The surface this nanobody covers is a largely helical patch on a HEPN domain-containing protein from Eubacteriales, where hydrophobic side chains lie among polar and charged ones. Every structure and binding outcome here is computed rather than measured.

Target sequence: MEHEYKIELSKRRIELAHERMNTAGILLDAGDYKSVANRLYYAIFSAMRAVLALDGFDSKKHSGIIARFRQSYIKTGTFSTEMSKIIDDLEVIREDSDYDDFYIISKEDVMLQYQRAEFFVSEVERYLQVQYSQT

Starting nanobody: QVQLQESGGGLVQAGGSLRLSCAASGSIIRYSLVTWYRQAPGKQREWVATMNYDGATTYASSVEGRFTLSRDNAKNTVYLQMNSLKPEDTAVYYCNLKAFSKDYWGQGTQVTVSS

The predicted pose of the binder on its target:
Amino acid sequence: MEHEYKIELSKRRIELAHERMNTAGILLDAGDYKSVANRLYYAIFSAMRAVLALDGFDSKKHSGIIARFRQSYIKTGTFSTEMSKIIDDLEVIREDSDYDDFYIISKEDVMLQYQRAEFFVSEVERYLQVQYSQT
Amino acid sequence: QVQLQESGGGLVQAGGSLRLSCAASGSIIRYSLVTWYRQAPGKQREWVATMNYDGATTYASSVEGRFTLSRDNAKNTVYLQMNSLKPEDTAVYYCNLKAFSKDYWGQGTQVTVSS
Repeated sequence: MEHEYKIELSKRRIELAHERMNTAGILLDAGDYKSVANRLYYAIFSAMRAVLALDGFDSKKHSGIIARFRQSYIKTGTFSTEMSKIIDDLEVIREDSDYDDFYIISKEDVMLQYQRAEFFVSEVERYLQVQYSQT
Repeated sequence: QVQLQESGGGLVQAGGSLRLSCAASGSIIRYSLVTWYRQAPGKQREWVATMNYDGATTYASSVEGRFTLSRDNAKNTVYLQMNSLKPEDTAVYYCNLKAFSKDYWGQGTQVTVSS
């Protein structure tokens, strides 16, 4: 029961990550680049929570999720250090877009971040599919 | 609409080489995450290798050192060079291209490695 719940929670969270990526694509087509950046951050955040669900770990703070993911999965070499850079950059862009009334992000910049988030989510999904098949 | 075509499969003896191609109908390879999968009869589809949009490559441990990804953006084509082939590499090989949350798949190309 506890193990099966962790798997189901993980699957739900990676599904949510994909939903947020899809929404980001719609917003990109509409030219709402600040909203794209927001969706991309929450997509990679959901992906991190999908991995940590298998460990039974959760936190009410975003920093807690990010720190644990870095410690357990990036520092250990399970995921590349590029994924840590992606987290950093999307955190900054989301904060700027949420709290800086004059912040403007170009289409080219948001497209680059989209590609980076897509890589992030894809790497997490590949790891998770292996983990799911071992059970 | 983007169309993908894999080619270069065939029958080869163990220890041999093949080069697979994945050609896209649009100028999209340079913006895409390109992944090769393979599927042997009765088995689940297996990740083989990924080329990131910036050209960085990663490989499954079962093929690392034997398989090499490359791309030609002018021809809108990705290549999978497969060396030192083993019977366990026998499968249908699929190219997947993901760009801006859209997935494109080819029909697959058969690789058969005889002992």

Numbering runs sequentially along each chain, not by an antibody scheme. Mutations are always in the binder, and each design is made from and compared with the reference, meaning the best design so far.

The first design combines N52F and T58L in CDR2 with S101G in CDR3. At the start, Asn52 rests on the target's Phe119, Thr58 grazes its Arg126, and Ser101 hydrogen-bonds to its Tyr114, Glu118 and Met21 backbone. When these mutations are modeled, the complex is stabilized, and all three enter the reference. The pose shifts: Phe52 lies against the target's Gln115, Arg116 and Phe119, Leu58 meets Glu82 and Phe119, and Gly101 only brushes the surface. The binder's Trp47 and Thr50 also settle on Phe119. Burying that ring may outweigh the lost hydrogen bonds, but no single mutation can take the credit.

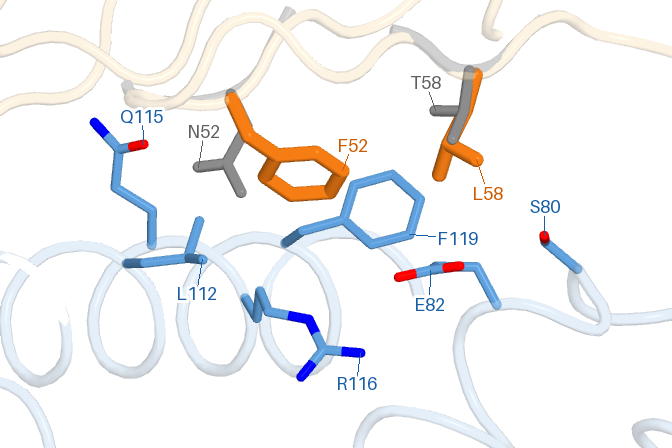
N52F and T58L near the target's Glu82, Gln115, Arg116 and Phe119, with the old binder laid onto the new pose, old side chains gray, new ones orange and target residues blue. Each close-up shows one of several predicted models, with close polar atoms joined by dashes; the discussion ignores those that don't recur across predictions.

F52Y adds a hydroxyl to the ring lying against the target's Gln115, Arg116 and Phe119. According to the prediction, this variant binds far better than the reference, and replaces it. Tyr52 hydrogen-bonds to the target's Glu82 and packs against Glu82, Leu112, Gln115 and Arg116, while the framework's Tyr37 gains a hydrogen bond to the target's Ser122. Tyrosine probably suits this spot because it offers both a broad face for packing and a donor for the carboxylate.

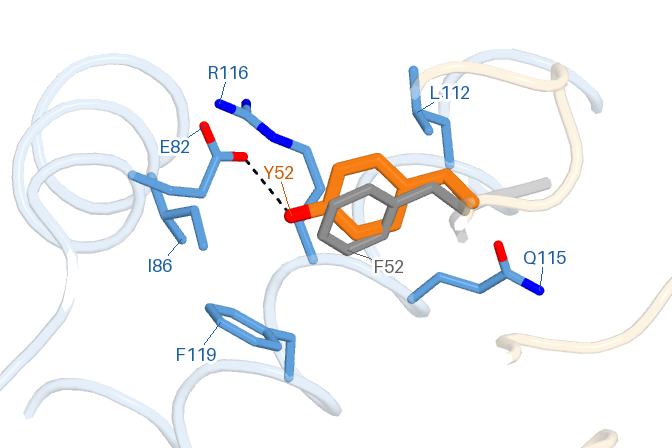
F52Y beside the target's Glu82, Leu112, Gln115 and Arg116.

Next come Y52E, D54I and L58R. Tyr52 holds the bond to the target's Glu82, Asp54 touches its Leu112, and Leu58 covers its Glu82 and Phe119. When the three are introduced, the predicted complex is much weaker, and the reference stays. The model finds no reliable pose, so there are no new contacts to read. A glutamate near Glu82 could be repelled, though the other mutations may contribute.

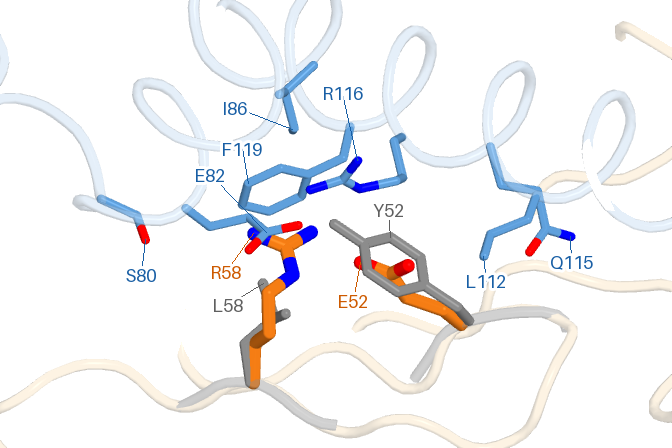
Y52E and L58R laid onto the earlier pose, near the target's Glu82, Arg116 and Phe119.

L33Y changes a CDR1 leucine that sits against the target's Gln115, Glu118 and Phe119. The variant's computed affinity, set against the reference, comes out far behind, and its placement is uncertain. The leucine seems to fill a snug space against the helix, with too little room for a tyrosine ring.

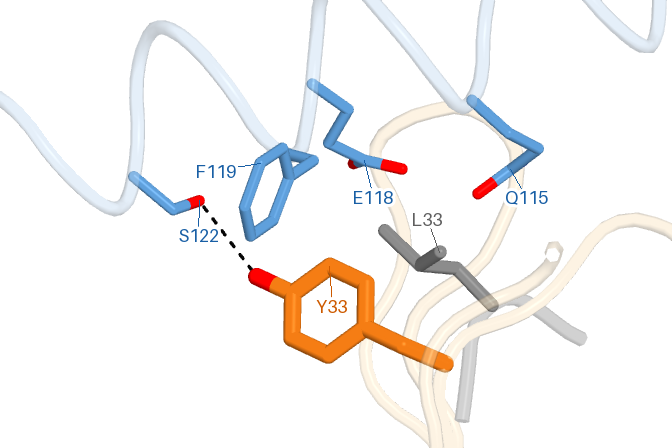
L33Y with the target's Gln115, Glu118, Phe119 and Ser122.

Another design pairs L33F, at that same leucine, with Y31F, where the tyrosine's backbone hydrogen-bonds to the target's Gln115. When the pair is modeled, the complex is strongly destabilized and has no dependable pose. A backbone bond should not need the hydroxyl of Tyr31, so suspicion falls on another bulky ring at position 33, although Y31F is not tested alone.

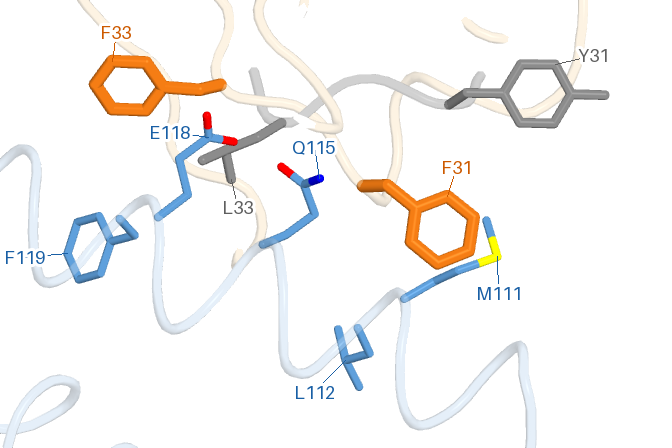
L33F and Y31F near the target's Met111, Gln115, Glu118 and Phe119.

Y52K and K98H replace the tyrosine bonded to the target's Glu82 and a CDR3 lysine lying against its Glu118. The prediction has this variant binding far worse than the reference, with no trustworthy arrangement of the chains. Lysine could in principle pair with Glu82, but it lacks a flat face and brings positive charge near the target's Arg116. Histidine may also be a poorer neighbor for Glu118.

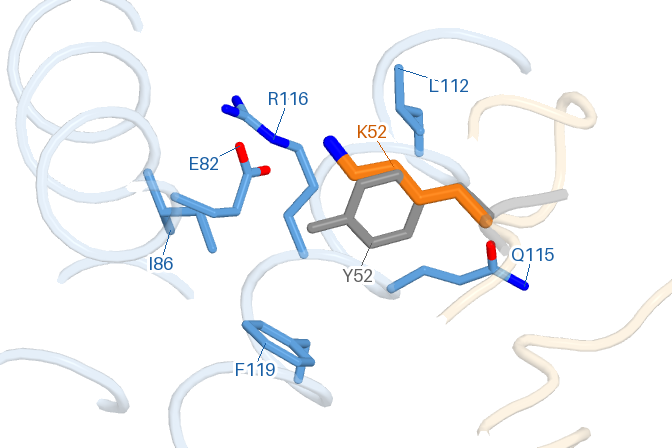
Y52K laid onto the earlier pose, among the target's Glu82, Leu112 and Arg116.

Y53L alters a CDR2 tyrosine that packs against the target's Met111 and Gln115 and bonds to Gln115 through its backbone. With leucine introduced, the modeled complex is tighter, and this design becomes the reference. Leu53 keeps those same contacts, and the binder's Phe100 gains packing against the target's Tyr114. The ring is evidently dispensable here, and a smaller hydrophobic side chain may let neighboring loops seat better.

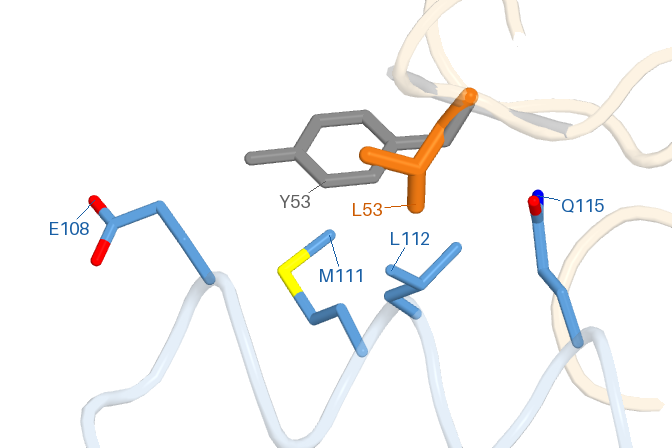
Y53L beside the target's Met111, Leu112 and Gln115.

Y52N restores the starting residue in place of the tyrosine that spans the target's Glu82, Leu112, Gln115 and Arg116. Its predicted affinity falls far behind that of the reference, and the pose cannot be established. Asparagine can donate hydrogen bonds, but it is probably too short to reach Glu82 or fill the space. This single mutation shows how much the current interface relies on position 52.

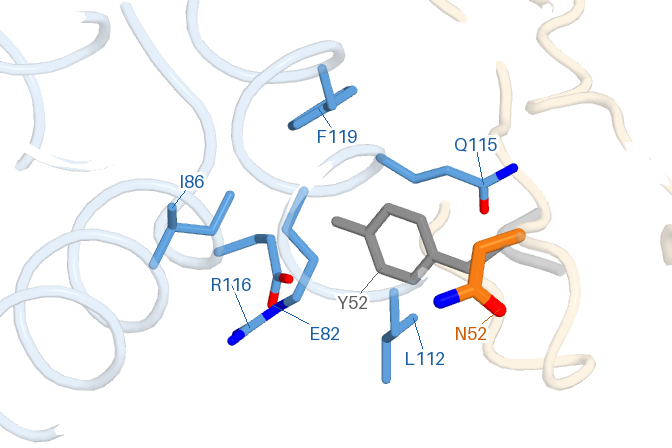
Y52N laid onto the earlier pose, with the target's Glu82, Leu112, Gln115 and Arg116.

Y52L and L53E change that tyrosine together with the leucine resting on the target's Met111 and Gln115. Modeling the two greatly destabilizes the complex and yields no convincing pose. Leucine at 52 offers neither ring nor hydroxyl, while glutamate at 53 would put a charge against methionine. Either could account for the loss.

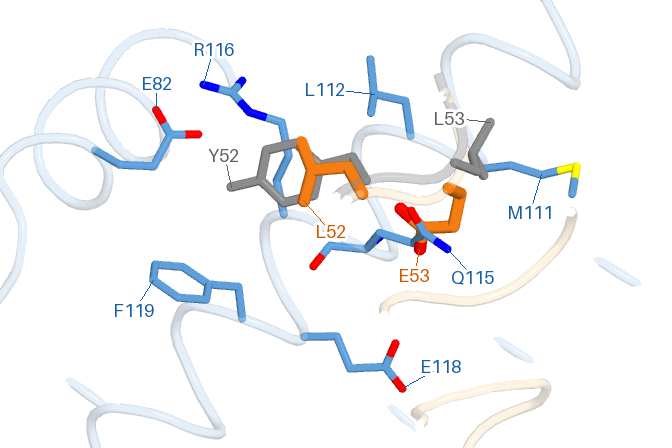
Y52L and L53E laid onto the earlier pose, near the target's Glu82, Met111, Leu112 and Gln115.

T50G, Y52S and F100W are tried together. Thr50 touches the target's Phe119, Tyr52 bonds to its Glu82, and Phe100 nestles among its Leu28, Met111, Tyr114 and Gln115. According to the prediction, the variant binds much more poorly than the reference, and its position is unresolved. Shrinking two CDR2 side chains likely removes enough packing to explain this, so we learn little about tryptophan at 100.

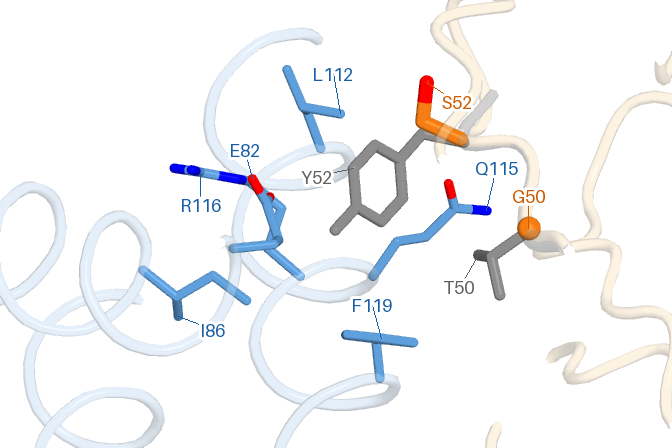
Y52S and T50G laid onto the earlier pose, near the target's Glu82, Arg116 and Phe119.

F100L changes only the CDR3 ring held among the target's Leu28, Met111, Tyr114 and Gln115. When it is introduced, the predicted complex is weaker, so the phenylalanine stays. Leu100 makes only glancing contact with the target's Leu28, Asp29, Tyr114 and Glu118. Hydrophobicity alone appears insufficient, and this hollow seems to need the size and flat shape of a ring.

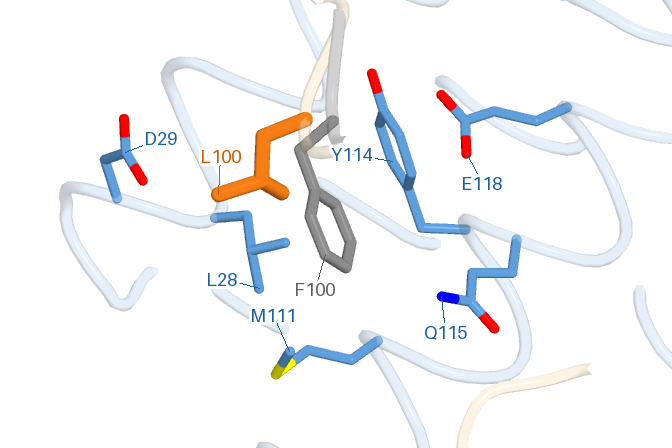
F100L among the target's Leu28, Asp29, Met111, Tyr114 and Glu118.

Y52F removes the hydroxyl bonded to the target's Glu82, while A99D changes a CDR3 alanine with no steady target contact. The computed affinity of this variant comes out about even with the reference, which is kept. Phe52 returns to the target's Gln115, Arg116 and Phe119, and Asp99 finds no lasting partner. Elsewhere, the binder's Leu53 reaches the target's Leu112, and the Gly101 backbone bonds to its Glu118. Since the hydroxyl mattered so much earlier, these gains may be offsetting its loss.

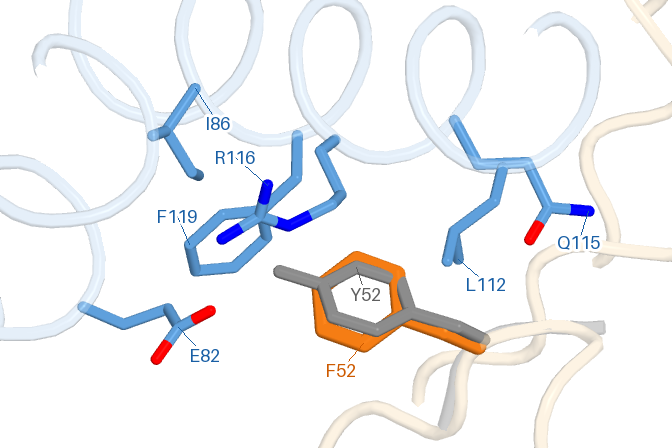
Y52F with the target's Glu82, Gln115, Arg116 and Phe119.

D54K reverses the charge of a CDR2 residue that touches the target's Leu112. When it is modeled, the complex is sharply destabilized. Lys54 lies against the target's Glu108, which looks attractive, but the binder loses both the Tyr31 backbone bond and the Leu53 packing at the target's Gln115. Reaching toward that acid may pull the loops away from more valuable contacts.

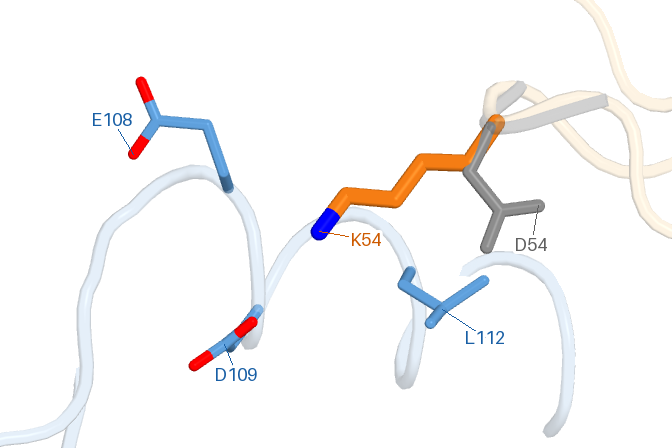
D54K near the target's Glu108, Asp109 and Leu112.

I28S in CDR1 is combined with A99D, and neither original residue touches the target consistently. This variant is predicted to bind better than the reference and takes its place. The new side chains make no steady target contact either, but the Gly101 backbone bonds to the target's Glu118. That bond appears in both designs carrying Asp99, hinting at an effect on the shape of CDR3, though the contacts cannot show which mutation is responsible for the improvement.

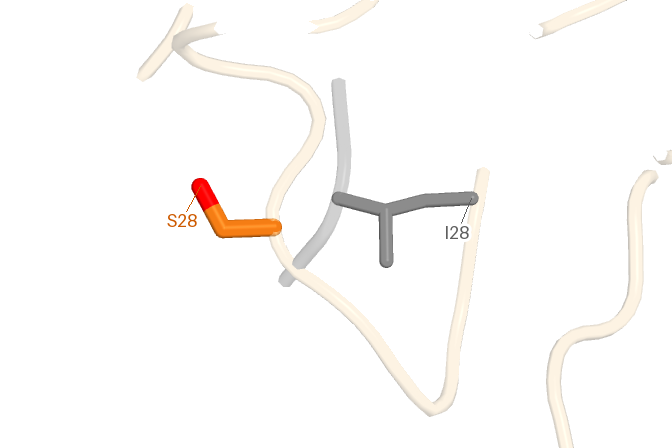
I28S, with no target residue close enough to be drawn.

T50N, L53S and F100S replace the threonine on the target's Phe119, the leucine on its Met111 and Gln115, and the ring beside its Leu28 and Tyr114. With all three introduced, the complex is expected to be far weaker, and no credible pose emerges. Putting polar groups at several packing sites at once probably leaves too little buried hydrophobic surface. The reference is unchanged.

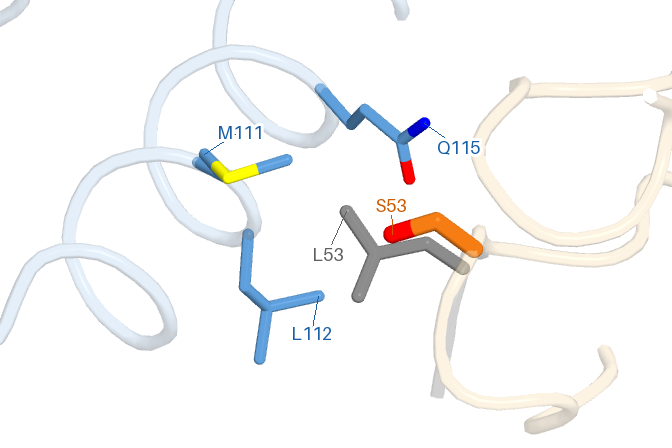
L53S laid onto the earlier pose, beside the target's Met111, Leu112 and Gln115.

The best design overall carries I28S, N52Y, Y53L, T58L, A99D and S101G. It is predicted to bind far better than the starting nanobody, with a confidently modeled interface.

Final nanobody: QVQLQESGGGLVQAGGSLRLSCAASGSSIRYSLVTWYRQAPGKQREWVATMYLDGATLYASSVEGRFTLSRDNAKNTVYLQMNSLKPEDTAVYYCNLKDFGKDYWGQGTQVTVSS

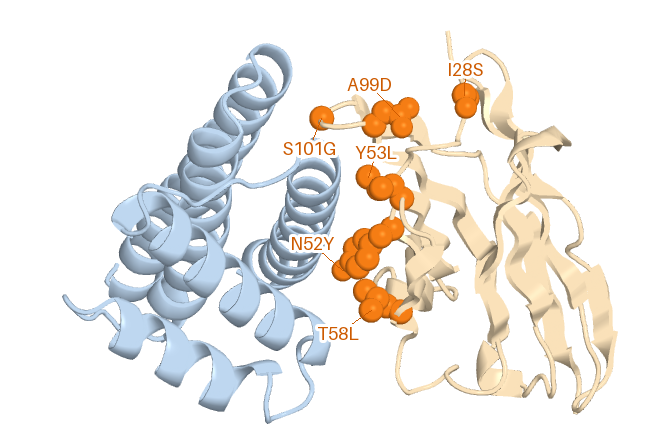
The whole final complex, with the target pale blue, the binder pale orange and the side chains that differ from the start as orange spheres.

The predictions favor a binder that packs along the target helix bearing Met111, Gln115, Glu118 and Phe119, anchored by two aromatic side chains. Position 52 does best with tyrosine, which packs on the helix and bonds to the target's Glu82, while phenylalanine is the only substitute seen in a design that holds its ground. Position 100 favors phenylalanine against the target's Leu28, Met111 and Tyr114. Leucine is preferred to tyrosine at 33 and 53. The binder's Trp47, Thr50 and Leu58 cover Phe119, Lys98 lies against Glu118, and backbone bonds from positions 31, 53 and 101 hold Gln115 and Glu118, though these contributions are not tested singly. The predictions argue against rings at 33, non-aromatic residues at 52, smaller side chains at 100, and a lysine at 54, even with an acidic target residue within its reach.